# Mutations in a minibinder against a bacterial SCP2 domain-containing protein

The target was a bacterial SCP2 domain-containing protein, and the sequence used may be a single domain of it.

Target sequence: MFTRRYQRVIREGVLMQFFANTDELHEVMKELWARIGRDPDMSEKLLQSKLIVQFQYREPEGRVTVDCSDGKEMKVLTGKQSLKPVVEMSMKADVAHEFWLGKVNVPFAIVSGKIMARGPVAKALQLLPVIKPAFDIYPNVISQHKKVMA

The site was a largely hydrophobic patch formed by helical residues and neighbouring loops. The binder was a 93-residue minibinder that faced it mainly with strand 4 and helix 2.

Starting sequence: EELLEWIESLGPEVSYDEETQTLYYRFLVELESGTELELRARLTRDSLNASYRVVNRAPDSSEEEIEEFVERFLYGMVEEMERFLEKLEEEEQ

Computed backbone of the complex, before any changes:
């Protein structure tokens, strides 16, 4: 039972979860993906993929679905929906936070068990270089989110 | 059948469970530093799971050496999964 002791260790180690709750997680990720969708270089390549990718988070729980299936408009949905994702990515929310800060080697995270991937993983991995410009966007999203919450 | 012949051609480090249509890969490797890893992968029609562990850590070992090798391993398994899916599709035709 690793999860119960994990929270105790993190408190003793000074580290705490970055996102306090599901609503905060969803607001940040929805804004991030909205900015990605407005970036012409990233959005064009993502739309060409026509993928439906679902991110399934824990600690806190969350779900973000990025739907590029029509090839024309990137749709970002949070929480429960009926769409069937082509690719599923499961991870702790803190891992997603570190990823958007540019601190995660995704292939290594998959092999080490920090990220669980289902579906055509090769297609998802091909999109990693496409979204790297968002690593420069994410800190601004976080900074603006903190100002609103204050 | 042709799927099973292909699987046998992959060598002794690969095994196949026909009931679950699951390929299992297991490699014991020595890195340039002398560090030894055990790498495993489990491939199904809809999933790829991979893992590693350090069997022996060389004194000069670096985390970057391990991360680079494990990254290459995953991309190699992605290529194997594409081949596996092609063979499964051919079998169902």
């Amino acid at each position: 039972m690793f999860t119960r002791r994990y929270q105790r260790v993190i408190r003793e180690g000074v580290l705490m979860q970055f996102f306090a709750n599901t609503d905060e997680l969803h607001e940040v990720m929805k804004e991030l993906w909205a900015r990605i969708g407005r970036d012409p270089d990233m959005s064009e390549k993502l739309l060409q993929s026509k993928l439906i990718v679902q991110f399934q988070y824990r600690e806190p729980e969350g779900r973000v679905t990025v739907d590029c299936s029509d090839g024309k408009e990137m749709k970002v949905l949070t929480g429960k929906q009926s769409l069937k994702p082509v690719v599923e990515m499961s991870m702790k929310a803190d891992v997603a936070h570190e990823f958007w800060l540019g601190k995660v080697n995704v292939p290594f995270a998959i092999v080490s068990g920090k990220i669980m991937a289902r579906g055509p993983v090769a297609k998802a991995l091909q999109l990693l270089p496409v979204i790297k410009p968002a690593f420069d966007i994410y800190p601004n999203v976080i900074s603006q989110h903190k100002k609103v919450m204050a | 059948e042709e799927l099973l012949e292909w699987i046998e051609s992959l060598g002794p480090e690969v095994s196949y469970d026909e009931e679950t249509q699951t390929l299992y890969y297991r490699f014991l490797v020595e890195l340039e530093s002398g560090t030894e890893l055990e790498l495993r992968a489990r491939l199904t029609r809809d999933s790829l799971n991979a893992s590693y562990r350090v069997v022996n850590r060389a004194p000069d070992s670096s985390e970057e050496e391990i991360e680079e090798f494990v990254e290459r391993f995953l991309y190699g398994m992605v290529e194997e999964m594409e081949r596996f899916l092609e063979k499964l599709e051919e079998e169902e035709q």

At the start, the binder's strand 4 placed Ala50 against target Val111, and Tyr52 against target Phe108, Val111 and Ser112. Along the binder's helix 2, Glu67 met target Phe108, Val70 met Phe108 and Val111, and Glu71 met Pro107. Further along, binder Leu74 covered target Pro107, Ile110 and Val111, binder Tyr75 lay against Pro107 and Leu125, and binder Val78 reached Ala122. From a loop, binder Asp46 made a salt bridge with target Arg118 and a backbone hydrogen bond with target Gly119.

All structures and binding effects described here were inferred by computation, and none was observed in an experiment. Each step mutated the working design, meaning the best one up to that point, and was judged against it. Mutations always refer to the binder.

## Step 1: E71Y

E71Y made the design far less likely to bind, by the model. Binder Glu71, on helix 2, had rested against target Pro107, whereas the tyrosine variant could not be placed reliably on the target. Aromatic rings often stack well on proline, but this position may have needed a slimmer, more flexible polar side chain. The starting sequence remained the working design.

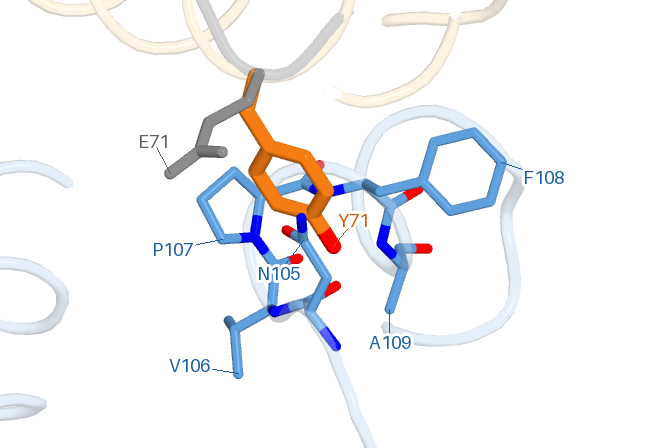
E71Y is laid onto the earlier design's pose, with the old side chain in gray, the new one in orange, and target residues, including Asn105, Pro107 and Phe108, in blue. The close-ups each come from a single predicted structure, whose polar contacts are dashed; the discussion ignores those that don't recur across predictions.

## Step 2: V54K

With V54K, the model rated binding more likely. Neither valine nor lysine at this strand 4 position kept a consistent contact with the target, so the contacts did not explain the gain. Lys54 was carried forward.

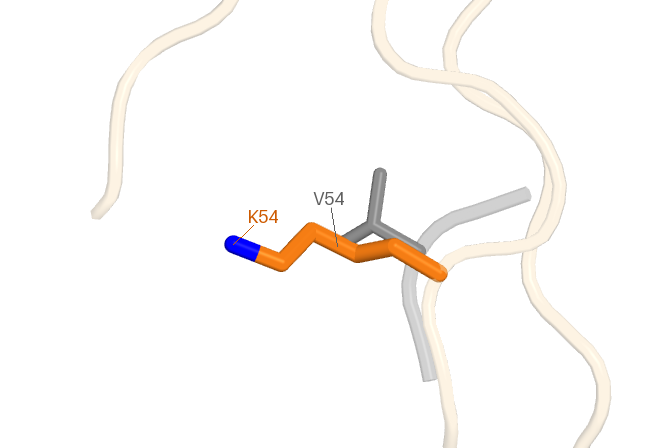
V54K is shown with no target residue near enough to be drawn.

## Step 3: S51L, E67D and F73Y

Together, S51L, E67D and F73Y left the design much less likely to bind in the model. Binder Ser51, on strand 4, had grazed target Val111, while on helix 2 Glu67 had leaned on target Phe108 and Phe73 now sat against Val111. The variant gave no trustworthy arrangement. Aspartate shortens the reach of position 67, and tyrosine brings a hydroxyl to a hydrophobic contact, but no single mutation could be blamed. All were dropped.

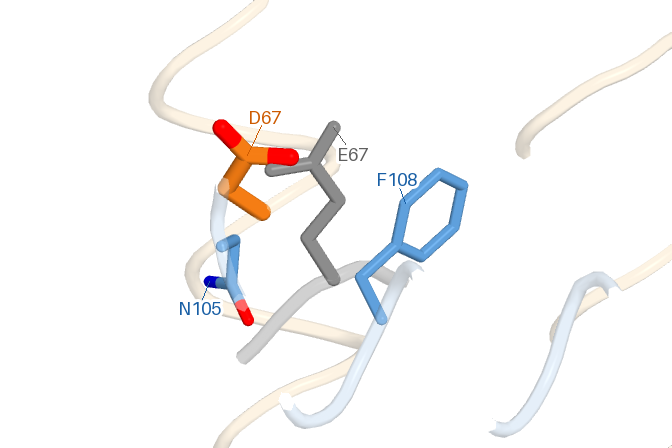
E67D is shown beside target Asn105 and Phe108.

## Step 4: F73W

The model judged F73W far less likely to bind than the working design. Binder Phe73 had touched target Val111, and with tryptophan the binder's placement became uncertain. The side chain stayed aromatic, which suggested that the size or shape of the double ring was the difficulty. Phe73 was retained.

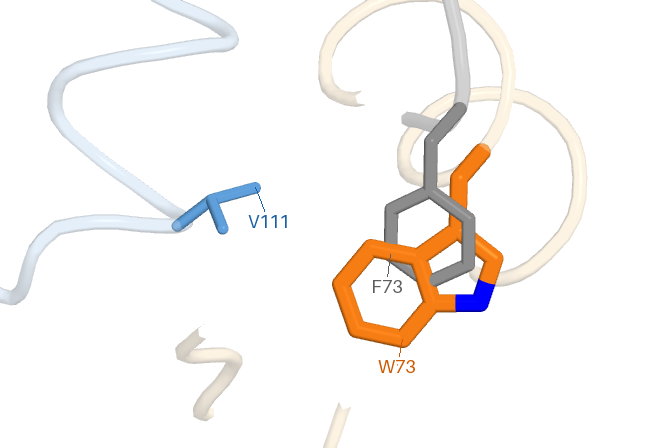
F73W is shown with target Val111.

## Step 5: L48I

L48I raised the modelled likelihood of binding. Binder Leu48, on strand 4, had only brushed target Ala117, and isoleucine had no persistent target contact at this stage. Side chains that branch near the backbone tend to favor strands, so isoleucine may have supported the binder's own fold, though the contacts offered no explanation. Ile48 joined the working design.

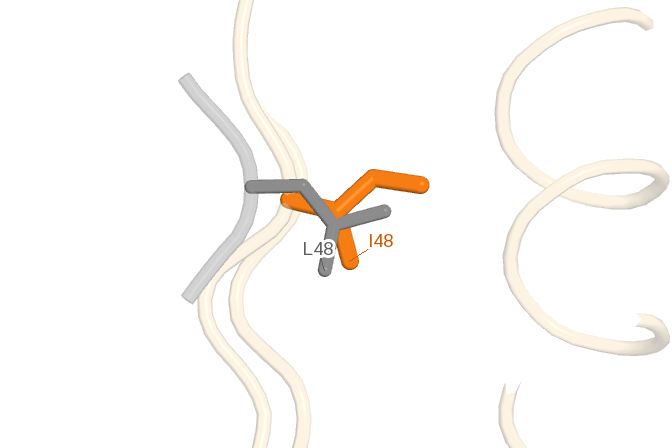
L48I is shown without target residues, as none lay close enough.

## Step 6: E2S, S47D and L74F

The combination of E2S, S47D and L74F was more likely to bind, by the model. On the binder's helix 2, Phe74 kept leucine's contacts with target Pro107, Ile110 and Val111 and extended to Val121 and Leu125. In the binder's loops, position 2 had no stable target contact before or after, and Asp47 lightly touched target Arg118 and Gly119, where serine had skimmed only Gly119.

A larger ring spanning more of the hydrophobic patch was a plausible reason for the gain, although L74F was not tested alone. All three mutations were kept.

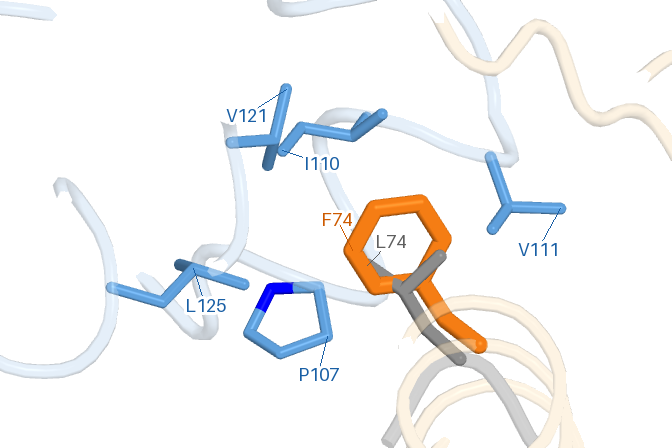
L74F is shown among target Pro107, Ile110, Val111, Val121 and Leu125.

## Step 7: F73L

Binding became less likely in the model with F73L. Binder Phe73 had rested on target Val111, and leucine did not sustain that contact. Taken with the tryptophan result, this suggested a narrow size preference, with leucine too short and tryptophan too bulky. The working design kept Phe73.

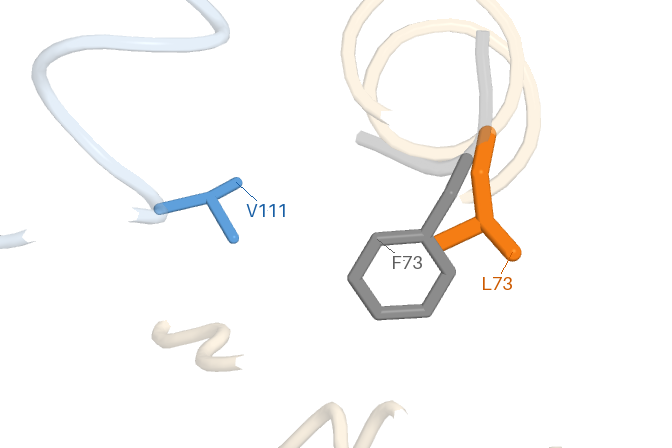
F73L is shown next to target Val111.

## Step 8: A50M, V70H and F73W

A variant carrying A50M, V70H and F73W was predicted to be far less likely to bind. Binder Ala50, Val70 and Phe73 had surrounded target Val111, with Val70 also meeting Phe108, and no dependable complex emerged once they were all enlarged. Crowding was a possible cause, as was the polarity of histidine. However, F73W had been very damaging alone, so little could be concluded about the other two. None was adopted.

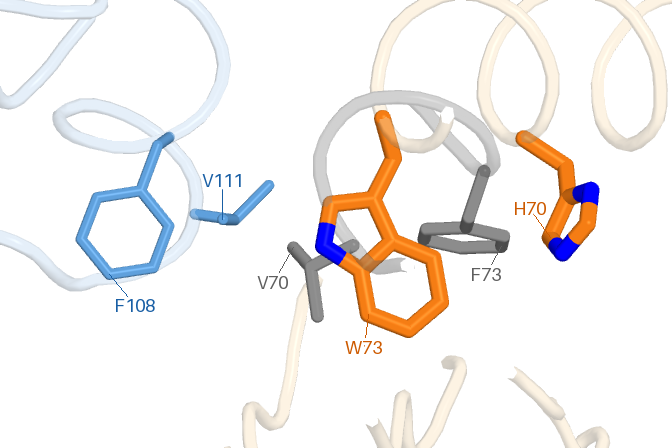
F73W and V70H are shown with target Phe108 and Val111.

## Step 9: D46Q

D46Q left the design about as likely to bind as before, by the model. Binder Asp46 had formed a backbone hydrogen bond with target Gly119, whereas glutamine only grazed Gly119 and Pro120. Neither that bond nor the negative charge appeared essential in this loop. With no clear gain, Asp46 stayed.

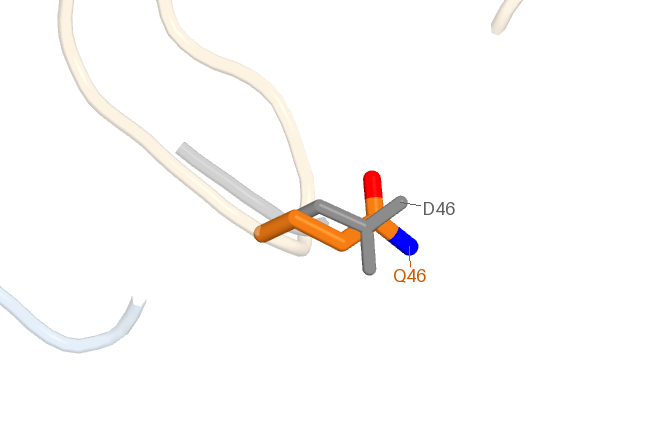
D46Q is shown with no target residue within drawing distance.

## Step 10: E71P, F73Y and F74L

After E71P, F73Y and F74L, the computed likelihood of binding fell sharply. Binder Glu71 had by now been hydrogen bonding to target Asn105 as well as touching Pro107, Phe73 had met target Val111, and Phe74 had spanned the hydrophobic patch. The variant's position on the target was unresolved.

Proline lacks a backbone amide hydrogen and may have distorted helix 2, while leucine probably gave up the reach to target Val121 and Leu125. These effects could not be separated from that of F73Y, and the working design was unchanged.

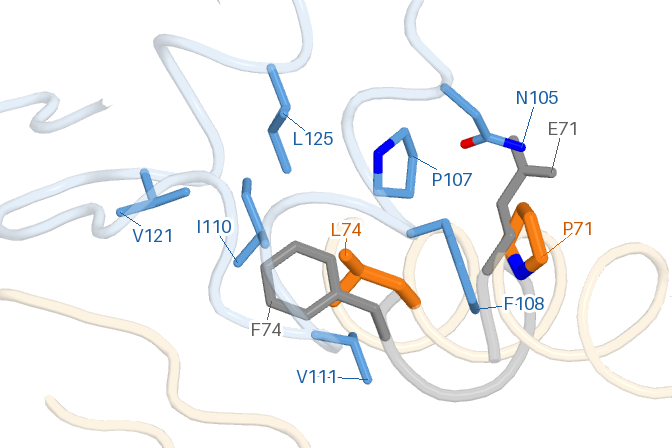
F74L and E71P are shown with target residues including Asn105, Pro107, Val111, Val121 and Leu125.

## Step 11: D47S, I48Y and V70Y

The model found the design much less likely to bind with D47S, I48Y and V70Y. Binder position 47 lost its faint contacts with target Arg118 and Gly119, and position 48 lost a slight touch on Ala117. Binder Tyr70 kept valine's contacts with target Phe108 and Val111 and added Pro107.

The interface also shifted elsewhere. Binder Glu63 reached target Phe108, and binder Glu67 gained a backbone hydrogen bond to target Asn105, while Glu71 traded its hydrogen bond to Asn105 for simple contact. Binder Tyr52 lost target Ser112, and binder Phe74 lost target Ile110. The large ring at position 70 may have displaced its neighbours, so that new contacts came at the cost of a good fit. The mutations were discarded.

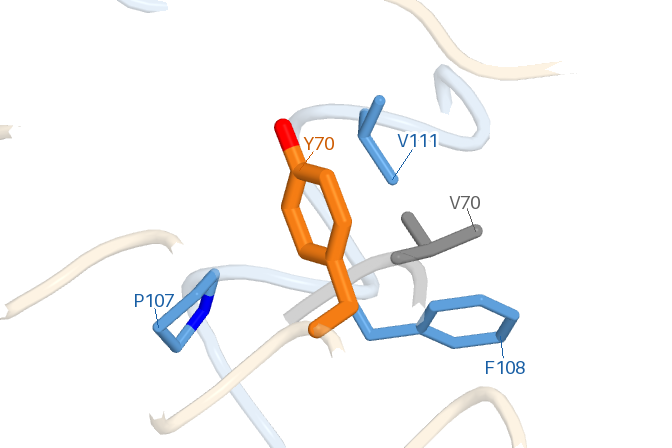
V70Y is shown against target Pro107, Phe108 and Val111.

## Step 12: Y52N

Y52N alone made binding far less likely, by the model. From strand 4, binder Tyr52 had covered target Phe108, Val111 and Ser112, and the asparagine variant had no reliable placement. A short polar amide probably could not replace a broad ring against this mostly nonpolar surface. Tyr52 remained in the working design.

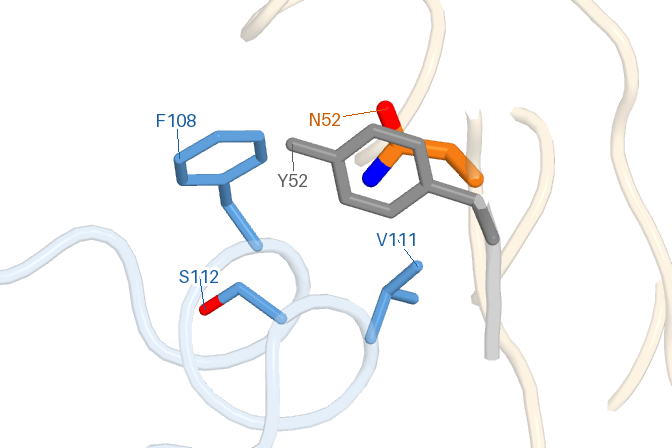
Y52N is shown with target Phe108, Val111 and Ser112.

## Step 13: D46E, Y52W and Y75L

D46E, Y52W and Y75L produced a design that the model considered more likely to bind. Binder Trp52 stayed against target Phe108 and Val111 and formed a hydrogen bond to Ser112. Binder Glu46 lost the backbone bond to target Gly119 and merely brushed it, while Leu75 only skimmed target Pro107 and Leu125, where tyrosine had sat firmly. Elsewhere, binder Glu67 gained a hydrogen bond to target Asn105, and both Glu67 and Glu71 settled against that residue.

Tryptophan offers a wide nonpolar face and a ring NH, a plausible match for a hydrophobic surface bordered by serine. Its contribution was not isolated, however, and all three mutations were carried forward.

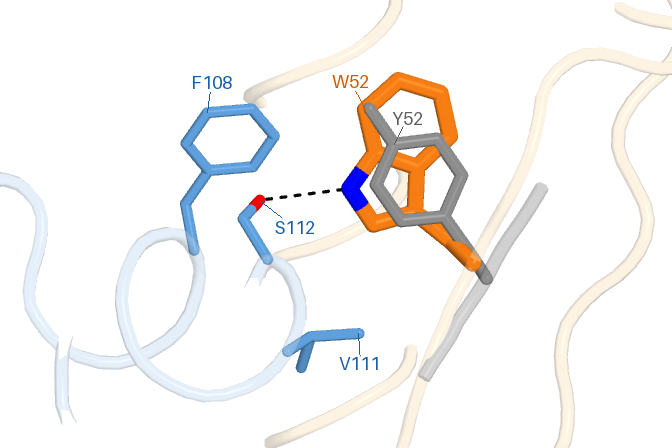
Y52W is shown beside target Phe108, Val111 and Ser112.

## Step 14: E46T, A50F and E67M

With E46T, A50F and E67M, the design was far less likely to bind, according to the model. Binder Glu46 had made only glancing contact with target Gly119, but Ala50 had sat against target Val111, and Glu67 had bonded to target Asn105 while lying along it and Phe108. No credible complex was predicted for the variant. Phenylalanine may have overfilled the space at position 50, and methionine could not reproduce glutamate's hydrogen bonding. None of the mutations was kept.

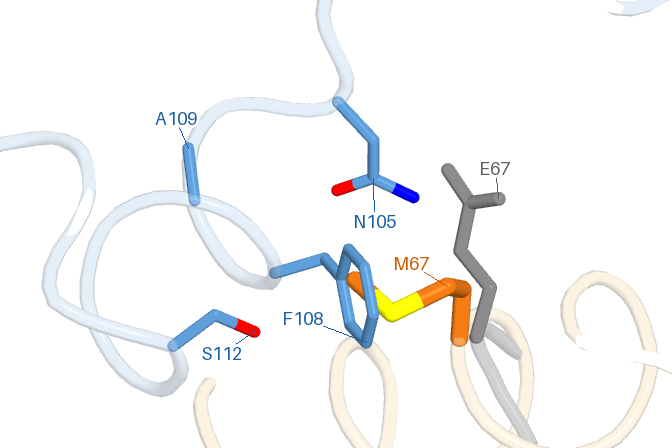
E67M is laid onto the earlier design's pose near target Asn105, Phe108, Ala109 and Ser112.

## Step 15: W52A, K54F and V70I

W52A, K54F and V70I greatly lowered the predicted likelihood of binding. Binder Trp52 and Val70 had both contacted target Phe108 and Val111, with Trp52 also bonding to Ser112, while Lys54 had no lasting target contact. The variant could not be positioned with confidence. Losing the ring at position 52 was a likely cause, in keeping with Y52N, though replacing the favorable lysine or enlarging Val70 may have contributed. The working design stood.

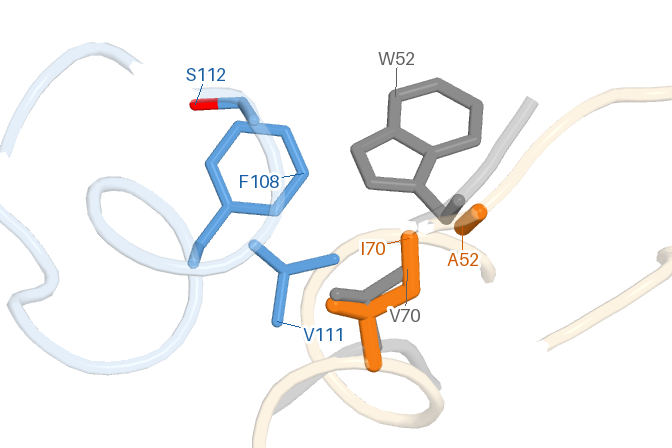
V70I and W52A are shown with target Phe108, Val111 and Ser112.

## The resulting design: E2S, D46E, S47D, L48I, Y52W, V54K, L74F and Y75L

The best design overall came from step 13. By the model, it was far more likely to bind than the starting design, and its interface was predicted with confidence. In this complex, binder Ile48 also lay against target Val121.

Final sequence: ESLLEWIESLGPEVSYDEETQTLYYRFLVELESGTELELRARLTREDINASWRKVNRAPDSSEEEIEEFVERFFLGMVEEMERFLEKLEEEEQ

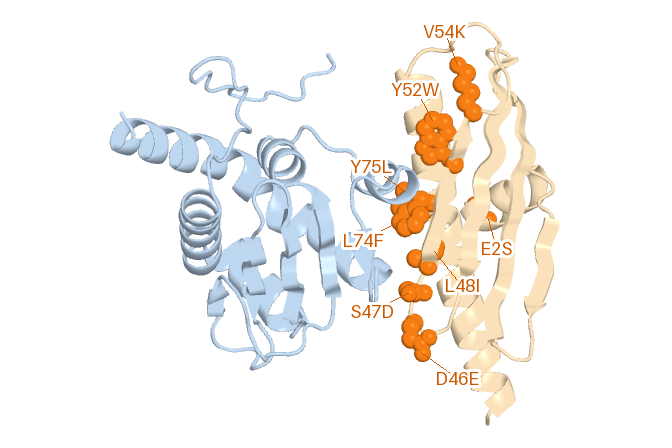
The whole final complex is shown with the target in pale blue, the binder in pale orange, and the side chains that differ from the start as orange spheres.

## What the target wants from a binder

The predictions favored close hydrophobic cover around target Val111. That meant a large aromatic at binder position 52 over target Phe108 and Val111, with tryptophan also bonding to Ser112. It also meant phenylalanine at binder position 73 against Val111, and at 74 reaching from target Pro107 to Val121 and Leu125. Small side chains at binder Ala50 and Val70 appeared to suit the space between, although they were only ever mutated alongside other positions. Binder Ile48 and Val78 extended the cover to target Val121 and Ala122.

At the polar edge, the favored design used binder Glu67 and Glu71 to hydrogen bond with target Asn105. Lysine was preferred to valine at binder position 54 for reasons the contacts did not reveal, and loop position 46 tolerated glutamine and glutamate. The predictions argued against removing the ring at 52, putting leucine or tryptophan at 73, or putting tyrosine at 71. More tentatively, they disfavored extra bulk at 50 or 70, replacing Glu67, and proline within helix 2.